# Editing an antibody Fv against a Rhizorhapis anti-anti-sigma regulatory factor

The target was an anti-anti-sigma regulatory factor from Rhizorhapis, possibly a single domain of it.

Target sequence: MKTINLPDVIDRTVATGLALELSDALGGNDGLIINAAKVRQIGQCGLQLLVSAALTSVRREQSFAIAEPSDAFAGAVRIAGLQRHLSGHAVQAL

Starting Fv, numbered sequentially along each chain rather than by an antibody scheme: VH: EVQLQQSGPELVKPGASVKVSCKASGYSSPEFRIYWVKQNHGESLEWIAYIYSRKGRKFYNQKFQGKATVTLDKSSSTAFMHLNSLTSEDSAVYYCARSEGGMRFWGQGTLVTVSA VL: QAVVTQESALTTSPGETVTLTCRSSTGAKMYKFVVNWVQEKPDHLFSGLIGVGSIRLPGVPARFSGSLTGDKAVLTITGAQTEDEAIYFCALRKSSNAVFGGGTKLTVL

Here is the predicted structure of the unmutated complex.
């Protein structure tokens, strides 16, 4: 399992670096955990990257989970209407 | 839709080797895994090995390390499993399964009988 | 290597909802695994039901659904039918290792 810890604010600049991290992590045969505990704000670019990672994980038959999503993260997912893609991967505690 | 055709039944003597083939037709995805599974008389399933199509990585159940060797020929869309040094304990039905998002497609099984 | 535990047998009736469970002997959380559900019908006819992300595989009837809850994977058959009488296996895969459960024989009377 590889873990990516999201920073507190994920804007367009952070999303560029996040895309590279996700691409590298998805290149292995291991599962992926996204720790969203510290997220205070996440924009559309960041959310779309996480949706893309979730869909890629399904295609490559790798486990994918969003650990400890903050209220702000969960709220952003709900407002964007992305619960189908992201909320089913959320876990409360490891 | 993918269909998996396995090679026919094998009747062999102890100490022999067998090579089971599993040919896929009707491919829809370049990313897949081929699992090899042993079904014993008690209906239990044992995973033997799998091959991941991406980079050709192979993974073996420790129990079958040294017993089984798996290969994938992408040009013919055929997976192979070689079992060596057969004993009566190896008598079983062997399945290939192709996983695309899940273990969706299964071969018809290959009966291997090891008889003195 | 961890043992994967399933109910050995369950009995249900047509129209009832039945749940089958699958656990690792280590108590590991199910999100750590790629979980598959497979059906074996008579004459060793195997087919996949549920795959990665608890997604129902193409062609599988909508009455079959999968979910993960903490340390168990669950297969639910909502409105069981007589043709659902079969053996159901779960398989847990983690990176370099895959293990099948012992299978649950479902009887529909």
């Amino acid at each position: 399992m590889k873990t990516i810890n999201l920073p507190d604010v994920i804007d367009r600049t952070v999303a560029t670096g996040l895309a590279l991290e996700l691409s590298d992590a998805l290149g292995g045969n291991d599962g992926l955990i996204i720790n969203a505990a510290k997220v205070r704000q996440i924009g559309q670019c960041g959310l779309q990257l996480l949706v893309s990672a979730a869909l890629t994980s399904v295609r490559r038959e790798q486990s994918f989970a969003i650990a400890e999503p903050s209220d702000a993260f969960a709220g952003a997912v709900r407002i964007a209407g992305l619960q189908r893609h992201l909320s089913g991967h959320a876990v409360q505690a490891l | 839709e993918v269909q998996l055709q396995q090679s026919g039944p094998e009747l062999v003597k102890p100490g022999a080797s067998v090579k089971v083939s599993c040919k896929a037709s009707g491919y829809s995805s370049p990313e897949f895994r081929i699992y090899w599974v042993k079904q014993n008389h008690g209906e239990s399933l044992e995973w033997i090995a799998y091959i991941y199509s991406r980079k050709g990585r192979k993974f073996y159940n420790q129990k079958f390390q040294g017993k089984a060797t798996v290969t994938l020929d992408k040009s013919s869309s055929t997976a192979f499993m070689h079992l060596n040094s057969l004993t009566s304990e190896d008598s079983a039905v062997y399945y290939c399964a192709r996983s695309e998002g899940g273990m969706r497609f299964w071969g018809q099984g290959t009966l291997v009988t090891v008889s003195a | 290597q961890a043992v994967v535990t399933q109910e050995s047998a369950l009995t249900t009736s047509p129209g009832e909802t039945v749940t089958l469970t699958c656990r690792s002997s280590t108590g590991a959380k199910m999100y750590k695994f790629v979980v598959n559900w497979v059906q074996e019908k008579p004459d060793h006819l195997f087919s996949g039901l549920i795959g990665v992300g608890s997604i129902r595989l193409p062609g599988v009837p909508a009455r079959f659904s999968g979910s993960l809850t903490g340390d168990k994977a669950v297969l639910t058959i909502t409105g069981a039918q007589t043709e659902d009488e079969a053996i159901y296996f779960c398989a847990l895969r983690k990176s370099s290792n895959a293990v099948f459960g012992g299978g649950t024989k479902l009887t529909v009377l």

Every structure and outcome here came from a computer prediction, and none was measured in an experiment.

## 1. Heavy Gly101→Arg

With heavy Gly101→Arg, in CDR-H3, the Fv was predicted to bind more tightly than the starting design. The glycine had offered only a backbone hydrogen bond to target Glu61. Arginine kept that bond and also lay against Val58 on a target helix, a contact that suits the long hydrocarbon stem of its side chain. Elsewhere, heavy Arg33 gained a salt bridge with target Glu61, and light Leu68 met target Ala90. The added packing and charge pairing plausibly both helped. This mutant became the incumbent.

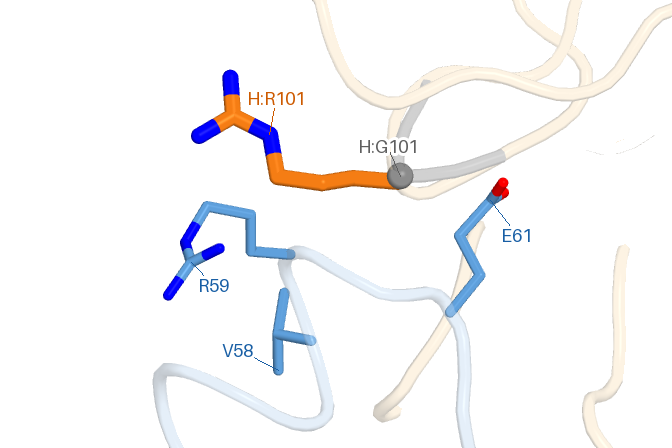
Heavy Gly101→Arg with target Val58, Arg59 and Glu61, showing the old side chain in gray, the new one in orange and target residues in blue. Here and below, any dashes link polar atoms that lie close in one sampled model; the text goes by what most predictions agree on, which may be fewer bonds.

## 2. Heavy Pro30→Asp / light Gly53→Arg / light Lys94→His

Heavy Pro30→Asp / light Gly53→Arg / light Lys94→His raised predicted affinity above the incumbent's. None of the original residues had held a lasting contact with the target. Heavy Asp30 in CDR-H1 still held none, and light His94 in CDR-L3 only grazed target Met1. Light Arg53 in CDR-L2, however, hydrogen-bonded to target Ser57 and the Gln62 backbone while resting against Ser63, Phe64 and His89.

Heavy Arg54 also gained a hydrogen bond to the target Gly27 backbone and packed against target Arg60, while light Leu68 lost its contact. Light Arg53 looked the likeliest contributor, its length and hydrogen-bond donors suiting that mixed polar and aromatic patch, but no edit was tested alone. All three were carried into the new incumbent.

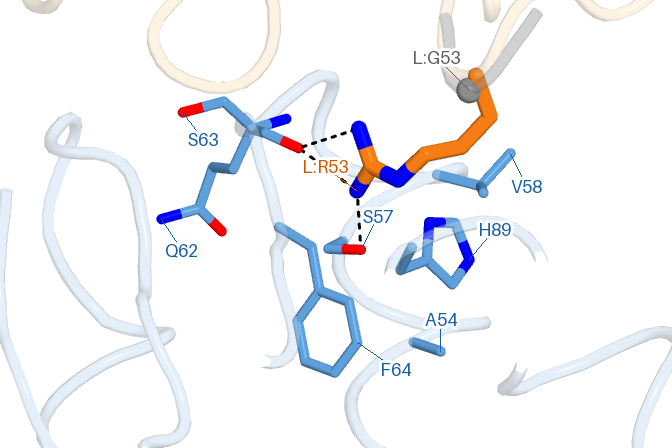
Light Gly53→Arg with target Ser57, Gln62, Ser63, Phe64 and His89.

## 3. Light Tyr31→Arg

The light Tyr31→Arg mutant scored below the incumbent and was dropped. In CDR-L1, the tyrosine had covered a hydrophobic patch formed by target Ile33, Ala65 and Val91. Arginine reached only Ala65, and light Arg53 lost its packing against target Ser63. A broad ring probably suited this nonpolar surface better than a flexible chain with a charged tip.

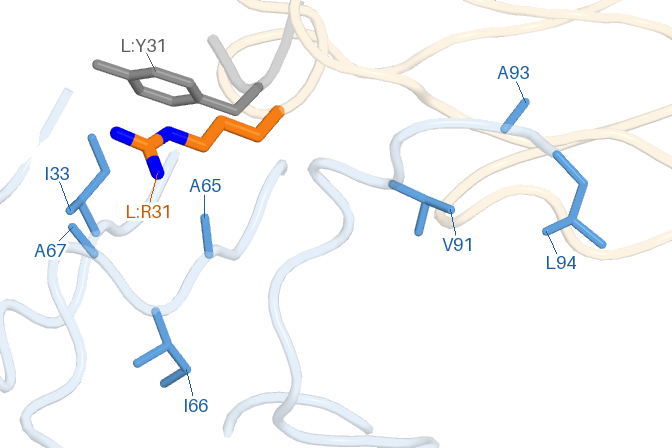
Light Tyr31→Arg with target Ile33, Ala65, Val91 and Leu94.

## 4. Light Arg93→Asp

Predicted affinity fell far below the incumbent's with light Arg93→Asp, in CDR-L3. The arginine had hydrogen-bonded to the backbone of target Glu61, whereas aspartate made no persistent contact. Heavy Arg33 traded its salt bridge with Glu61 for packing and a backbone hydrogen bond, and let go of target Asn29, which light Ser96 picked up. Heavy Arg54 lost target Gly27.

Aspartate is short and cannot donate the same hydrogen bond, and its negative charge was probably unwelcome near target Glu61. The incumbent kept its arginine.

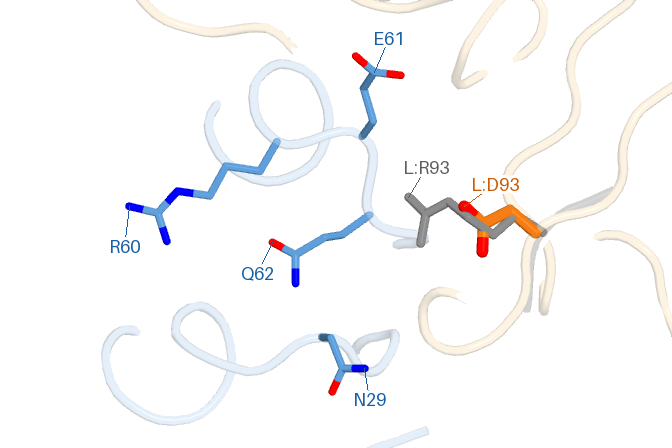
Light Arg93→Asp with target Asn29, Arg60, Glu61 and Gln62.

## 5. Heavy Glu31→Arg

After heavy Glu31→Arg, in CDR-H1, the Fv was predicted to bind more weakly. The glutamate had leaned against target Arg59 and formed a salt bridge with target Arg60. The edit replaced that attraction with a positive charge close to Arg60, and heavy Arg54 withdrew from both Arg60 and Gly27 on the target. This basic stretch of helix appeared to prefer an acidic partner, and the edit was not kept.

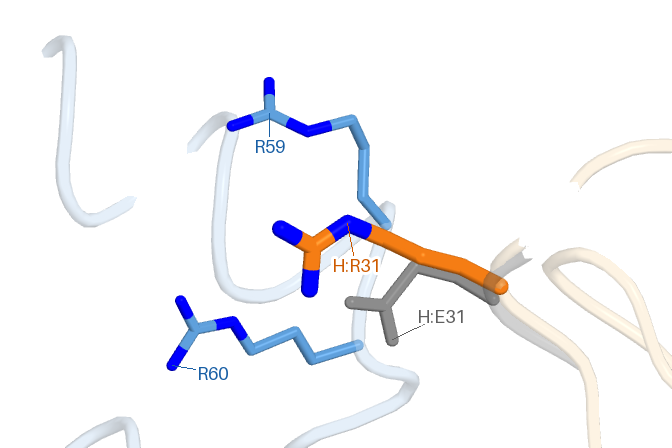
Heavy Glu31→Arg with target Arg59 and Arg60.

## 6. Light Ser95→Gly

Light Ser95→Gly left predicted affinity essentially unchanged. This CDR-L3 serine had hydrogen-bonded to target Asp30 through its side chain and to target Asn29 through its backbone. Glycine preserved only the backbone bond. The hydroxyl evidently added little, perhaps because water can satisfy an aspartate about as well. The incumbent stayed as it was.

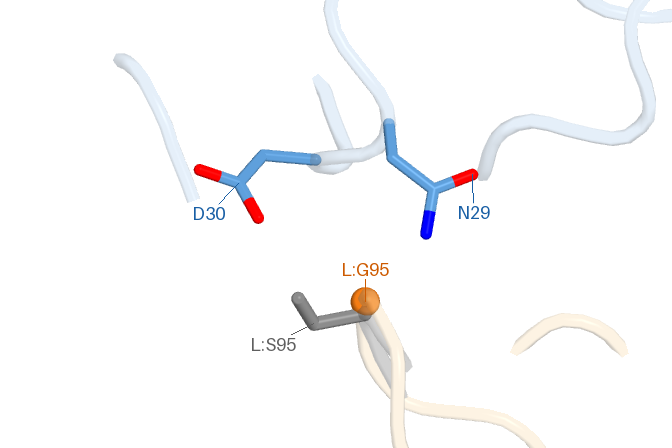
Light Ser95→Gly with target Asn29 and Asp30.

## 7. Light Val52→Arg

Light Val52→Arg, in CDR-L2, lowered predicted affinity. Valine had made a simple hydrophobic contact with target Val58. Arginine reached much further, hydrogen-bonding to target Ser57 and the backbones of Ser57 and Gln62, and pressing against those residues as well as Val58 and Glu61.

Its neighbors lost ground, however. Heavy Arg101 no longer held target Val58 or Glu61, and light Arg53 lost its bond to target Ser57. The new arginine seemed to compete for a surface that was already well occupied, so its extra contacts brought no net gain. Valine was retained.

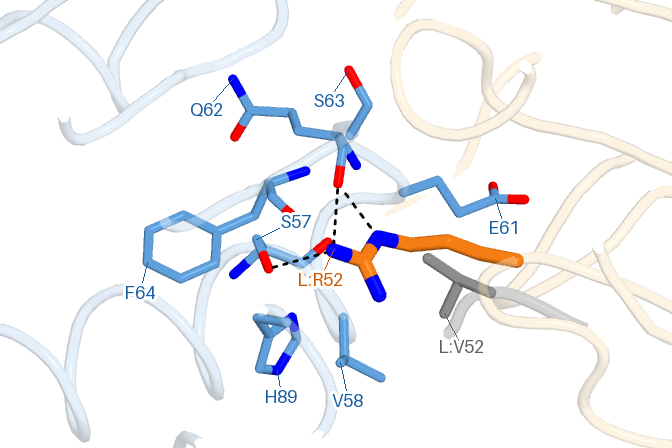
Light Val52→Arg with target Ser57, Val58, Glu61 and Gln62.

## 8. Heavy Tyr50→Trp / heavy Gly102→Ser / light Arg93→Leu

The combination heavy Tyr50→Trp / heavy Gly102→Ser / light Arg93→Leu scored far below the incumbent and was discarded. In CDR-H2, heavy Trp50 lost the tyrosine's hydrogen bond to target Asn29. Heavy Gly102 in CDR-H3 and light Arg93 had both hydrogen-bonded to target Glu61, but their replacements only brushed it.

Heavy Arg33 also lost target Asn29, and heavy Arg54 lost target Gly27. New hydrogen bonds, from heavy Tyr35 to target Glu61 and from light Arg53 to the target Arg84 backbone, did not compensate. Disturbing the network around Glu61 was a plausible cause, consistent with mutant 4, though this mutant could not separate the edits.

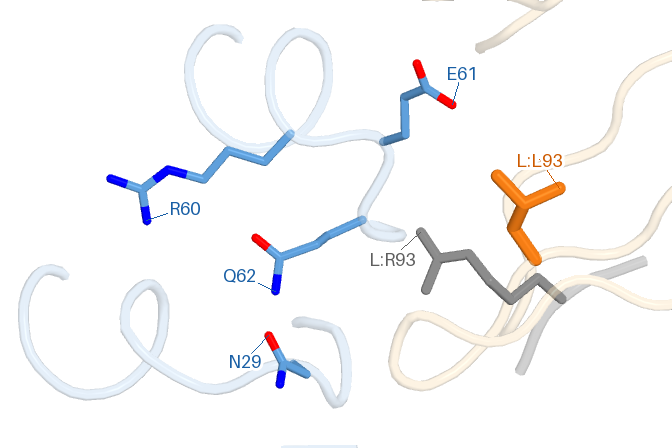
Light Arg93→Leu with target Asn29, Arg60, Glu61 and Gln62.

## 9. Heavy Arg101→Met / heavy Gly102→Val / light Phe33→Met

Heavy Arg101→Met / heavy Gly102→Val / light Phe33→Met was predicted to bind much more weakly than the incumbent. Heavy Met101 preserved the contact with target Val58 and the backbone bond to Glu61, and also reached Arg59. Heavy Val102 lost the glycine's backbone bond to target Glu61. In CDR-L1, light Met33 skimmed target Ser63 just as phenylalanine had.

Light Val34 gained a contact with target Glu61, but light Arg53 lost its bonds to target Ser57 and Gln62, and heavy Arg54 its bond to Gly27. A branched side chain at heavy 102 may have distorted a loop that needed glycine's compactness, although that edit was not isolated. None of the three was kept.

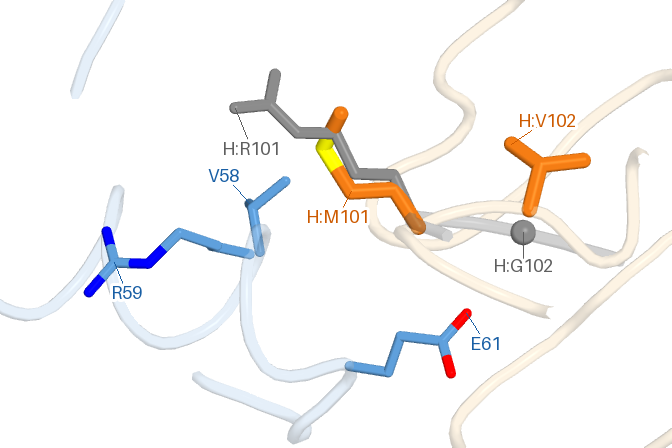
Heavy Arg101→Met / heavy Gly102→Val with target Val58, Arg59 and Glu61.

## 10. Heavy Tyr50→Ser / light Phe33→Tyr / light Val52→Leu

With heavy Tyr50→Ser / light Phe33→Tyr / light Val52→Leu, predicted affinity was far lower, and the incumbent stood. Heavy Ser50 no longer reached target Asn29, which also lost its contacts with heavy Arg33 and heavy Phe59. Heavy Arg54 released target Gly27. Light Tyr33 remained marginal at target Ser63, light Leu52 touched target Glu61 as well as Val58, and light Arg53 gained a hydrogen bond to target His89.

Removing the ring at heavy 50 may have loosened the site around target Asn29, but crowding by the larger light Leu52 could also have contributed.

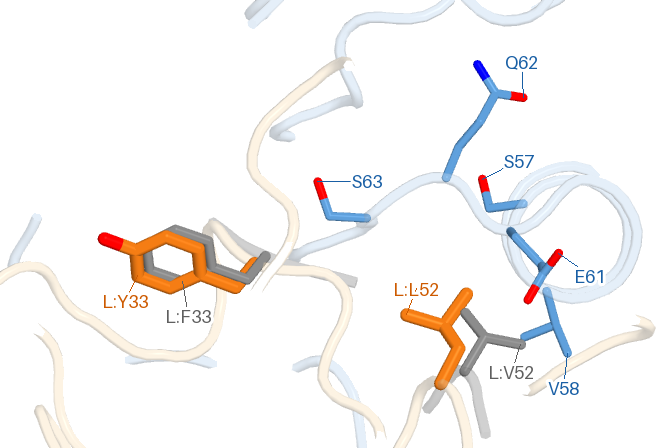
Light Val52→Leu / light Phe33→Tyr with target Val58, Glu61 and Ser63.

## 11. Heavy Arg54→Asp

Heavy Arg54→Asp, in CDR-H2, gave a mutant that scored below the incumbent. The arginine had sat against target Arg60 despite their like charges, and had hydrogen-bonded to the target Gly27 backbone. Aspartate might have paired with Arg60, but it formed no lasting contact, and heavy Gly102 lost its bond to target Glu61. Arginine's reach and hydrogen bonding apparently outweighed any repulsion, so it stayed.

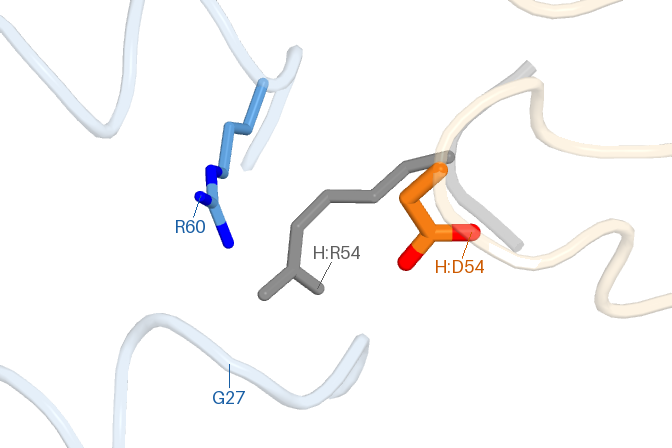
Heavy Arg54→Asp with target Gly27 and Arg60.

## 12. Heavy Tyr50→Trp

On its own, heavy Tyr50→Trp scored about level with the incumbent and was not adopted. Tryptophan gave up the hydrogen bond to target Asn29 and only grazed it. Heavy Arg33 lost Asn29 too, and heavy Arg54 lost its hold on target Gly27 and Arg60. In exchange, heavy Arg57 bonded to target Asn29 and the Gly27 backbone, and heavy Glu31 formed a salt bridge with target Arg59.

The tyrosine's hydrogen bond therefore looked replaceable. This also suggested that mutant 8 had suffered mainly from heavy Gly102→Ser, light Arg93→Leu or the edits acting together.

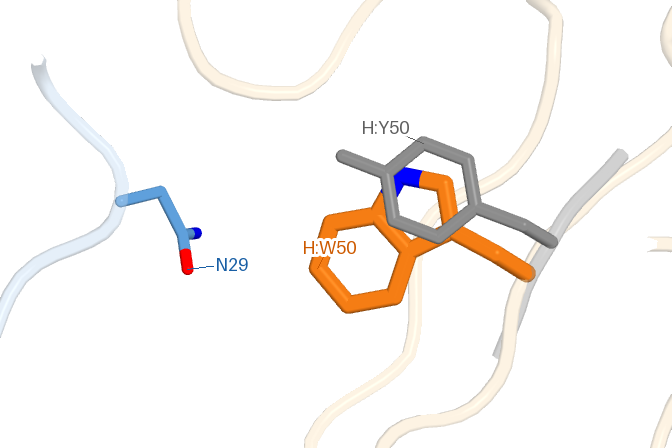
Heavy Tyr50→Trp with target Asn29.

## 13. Light Ile55→Gln

Light Ile55→Gln made no appreciable difference to predicted affinity. By this stage the CDR-L2 isoleucine had only a glancing contact with target Val58, and glutamine behaved the same way. Such a peripheral position seemed to tolerate polar and nonpolar side chains alike. The incumbent was unchanged.

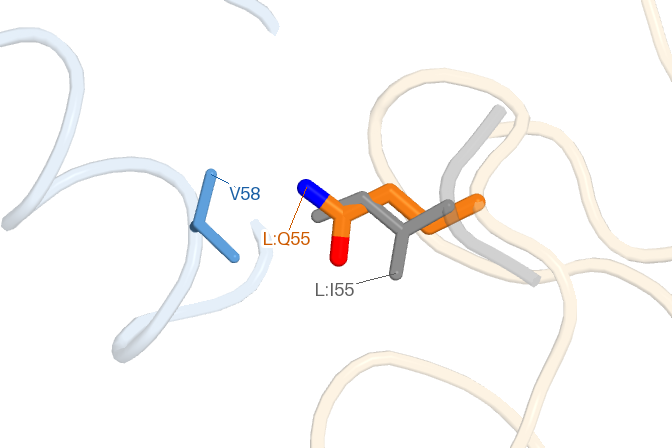
Light Ile55→Gln with target Val58.

## 14. Heavy Arg33→His

The heavy Arg33→His mutant was predicted to bind more weakly and was set aside. From CDR-H1, the arginine had linked target Asn29 and the Arg60 backbone through hydrogen bonds, and Glu61 through a salt bridge. Histidine, shorter and mostly uncharged, merely rested against Glu61.

Heavy Arg54 lost its grip on target Gly27 and Arg60, and heavy Gly102 lost target Glu61. New bonds from heavy Arg57 to target Gly27 and from light Arg93 to target Asn29 apparently could not make up the loss.

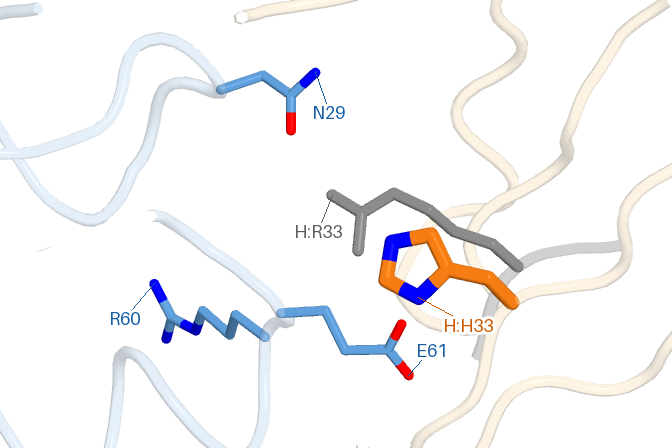
Heavy Arg33→His with target Asn29, Arg60 and Glu61.

## 15. Heavy Arg33→Tyr

Predicted affinity was lower with heavy Arg33→Tyr, and the incumbent remained. Tyrosine kept a hydrogen bond to the target Arg60 backbone and lay against Glu61, but lost the salt bridge and the bond to Asn29. Heavy Arg54 and Gly102 shed the same contacts as in mutant 14, while heavy Glu31 gained a salt bridge with target Arg59. Reach and a hydroxyl seemed insufficient without the positive charge.

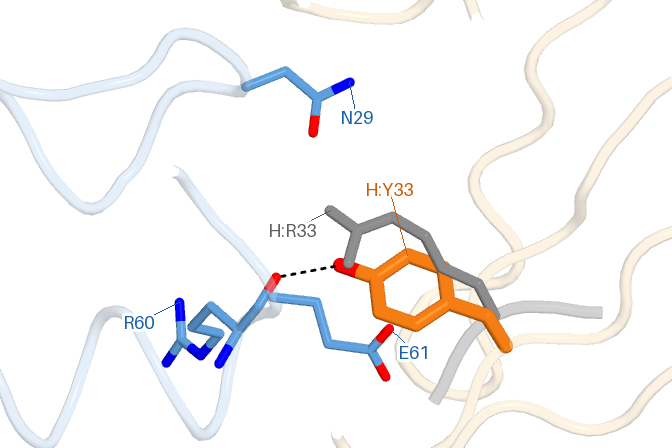
Heavy Arg33→Tyr with target Asn29, Arg60 and Glu61.

## 16. Heavy Arg33→Leu

Heavy Arg33→Leu scored below the incumbent and was not carried forward. Leucine packed against target Glu61 but could reproduce none of the arginine's polar interactions, and heavy Arg54 drew away from target Gly27 and Arg60. Heavy Glu31, Tyr35 and Arg57 gained polar contacts with target Arg59, Glu61 and Gly27, respectively. Even so, every replacement tried at heavy 33 lost the salt bridge and fared worse, suggesting that a long, positively charged donor mattered here.

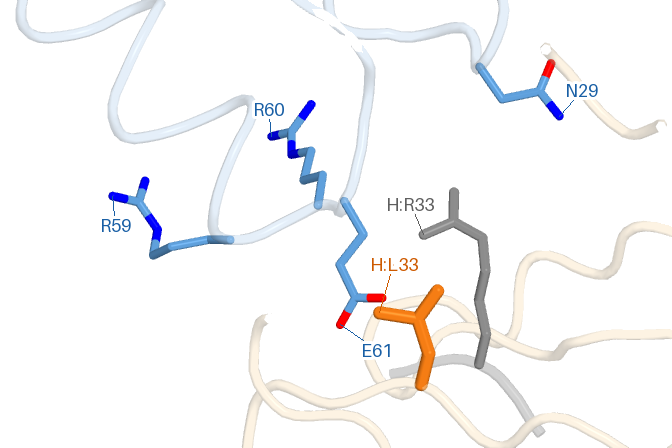
Heavy Arg33→Leu with target Asn29, Arg59, Arg60 and Glu61.

## The best design

Mutant 2 was the best overall, carrying heavy Pro30→Asp / heavy Gly101→Arg / light Gly53→Arg / light Lys94→His. It was predicted to bind far more tightly than the starting Fv, and its interface was modelled with confidence.

Final sequence: VH: EVQLQQSGPELVKPGASVKVSCKASGYSSDEFRIYWVKQNHGESLEWIAYIYSRKGRKFYNQKFQGKATVTLDKSSSTAFMHLNSLTSEDSAVYYCARSERGMRFWGQGTLVTVSA VL: QAVVTQESALTTSPGETVTLTCRSSTGAKMYKFVVNWVQEKPDHLFSGLIGVRSIRLPGVPARFSGSLTGDKAVLTITGAQTEDEAIYFCALRHSSNAVFGGGTKLTVL

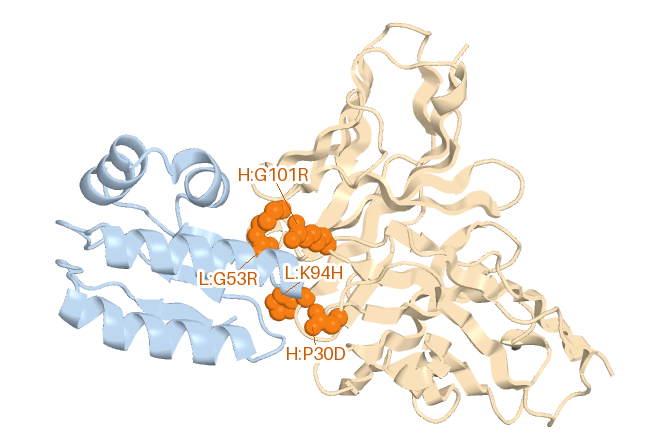
The whole final complex, with the target in pale blue, the Fv in pale orange and side chains that differ from the start as orange spheres.

## What the predictions favored

The interface centered on target Glu61, in a loop just after a helix. The predictions favored surrounding it with arginines at heavy 33 and light 93, and with hydrogen bonds from heavy Ser99 and the backbone at heavy 101 and 102. Glycine looked safest at heavy 102, although it was replaced only alongside other edits.

Along the helix, the favored partners were an arginine at heavy 101 and a compact valine at light 52 against target Val58, an acid at heavy 31 facing target Arg59 and Arg60, and a long donor at heavy 54 reaching target Gly27. Light Arg53 covered target Ser57 and Gln62 through Phe64, though its benefit was never isolated. The hydrophobic patch at target Ile33, Ala65 and Val91 favored tyrosine at light 31. Near target Asn29, either tyrosine or tryptophan served at heavy 50, and light 55 and 95 tolerated the changes tried.

The predictions argued against an acid at light 93 or heavy 54, a neutral residue at heavy 33, and arginine at heavy 31, light 31 or light 52. Added contacts appeared most useful when they left the existing network around target Glu61 intact.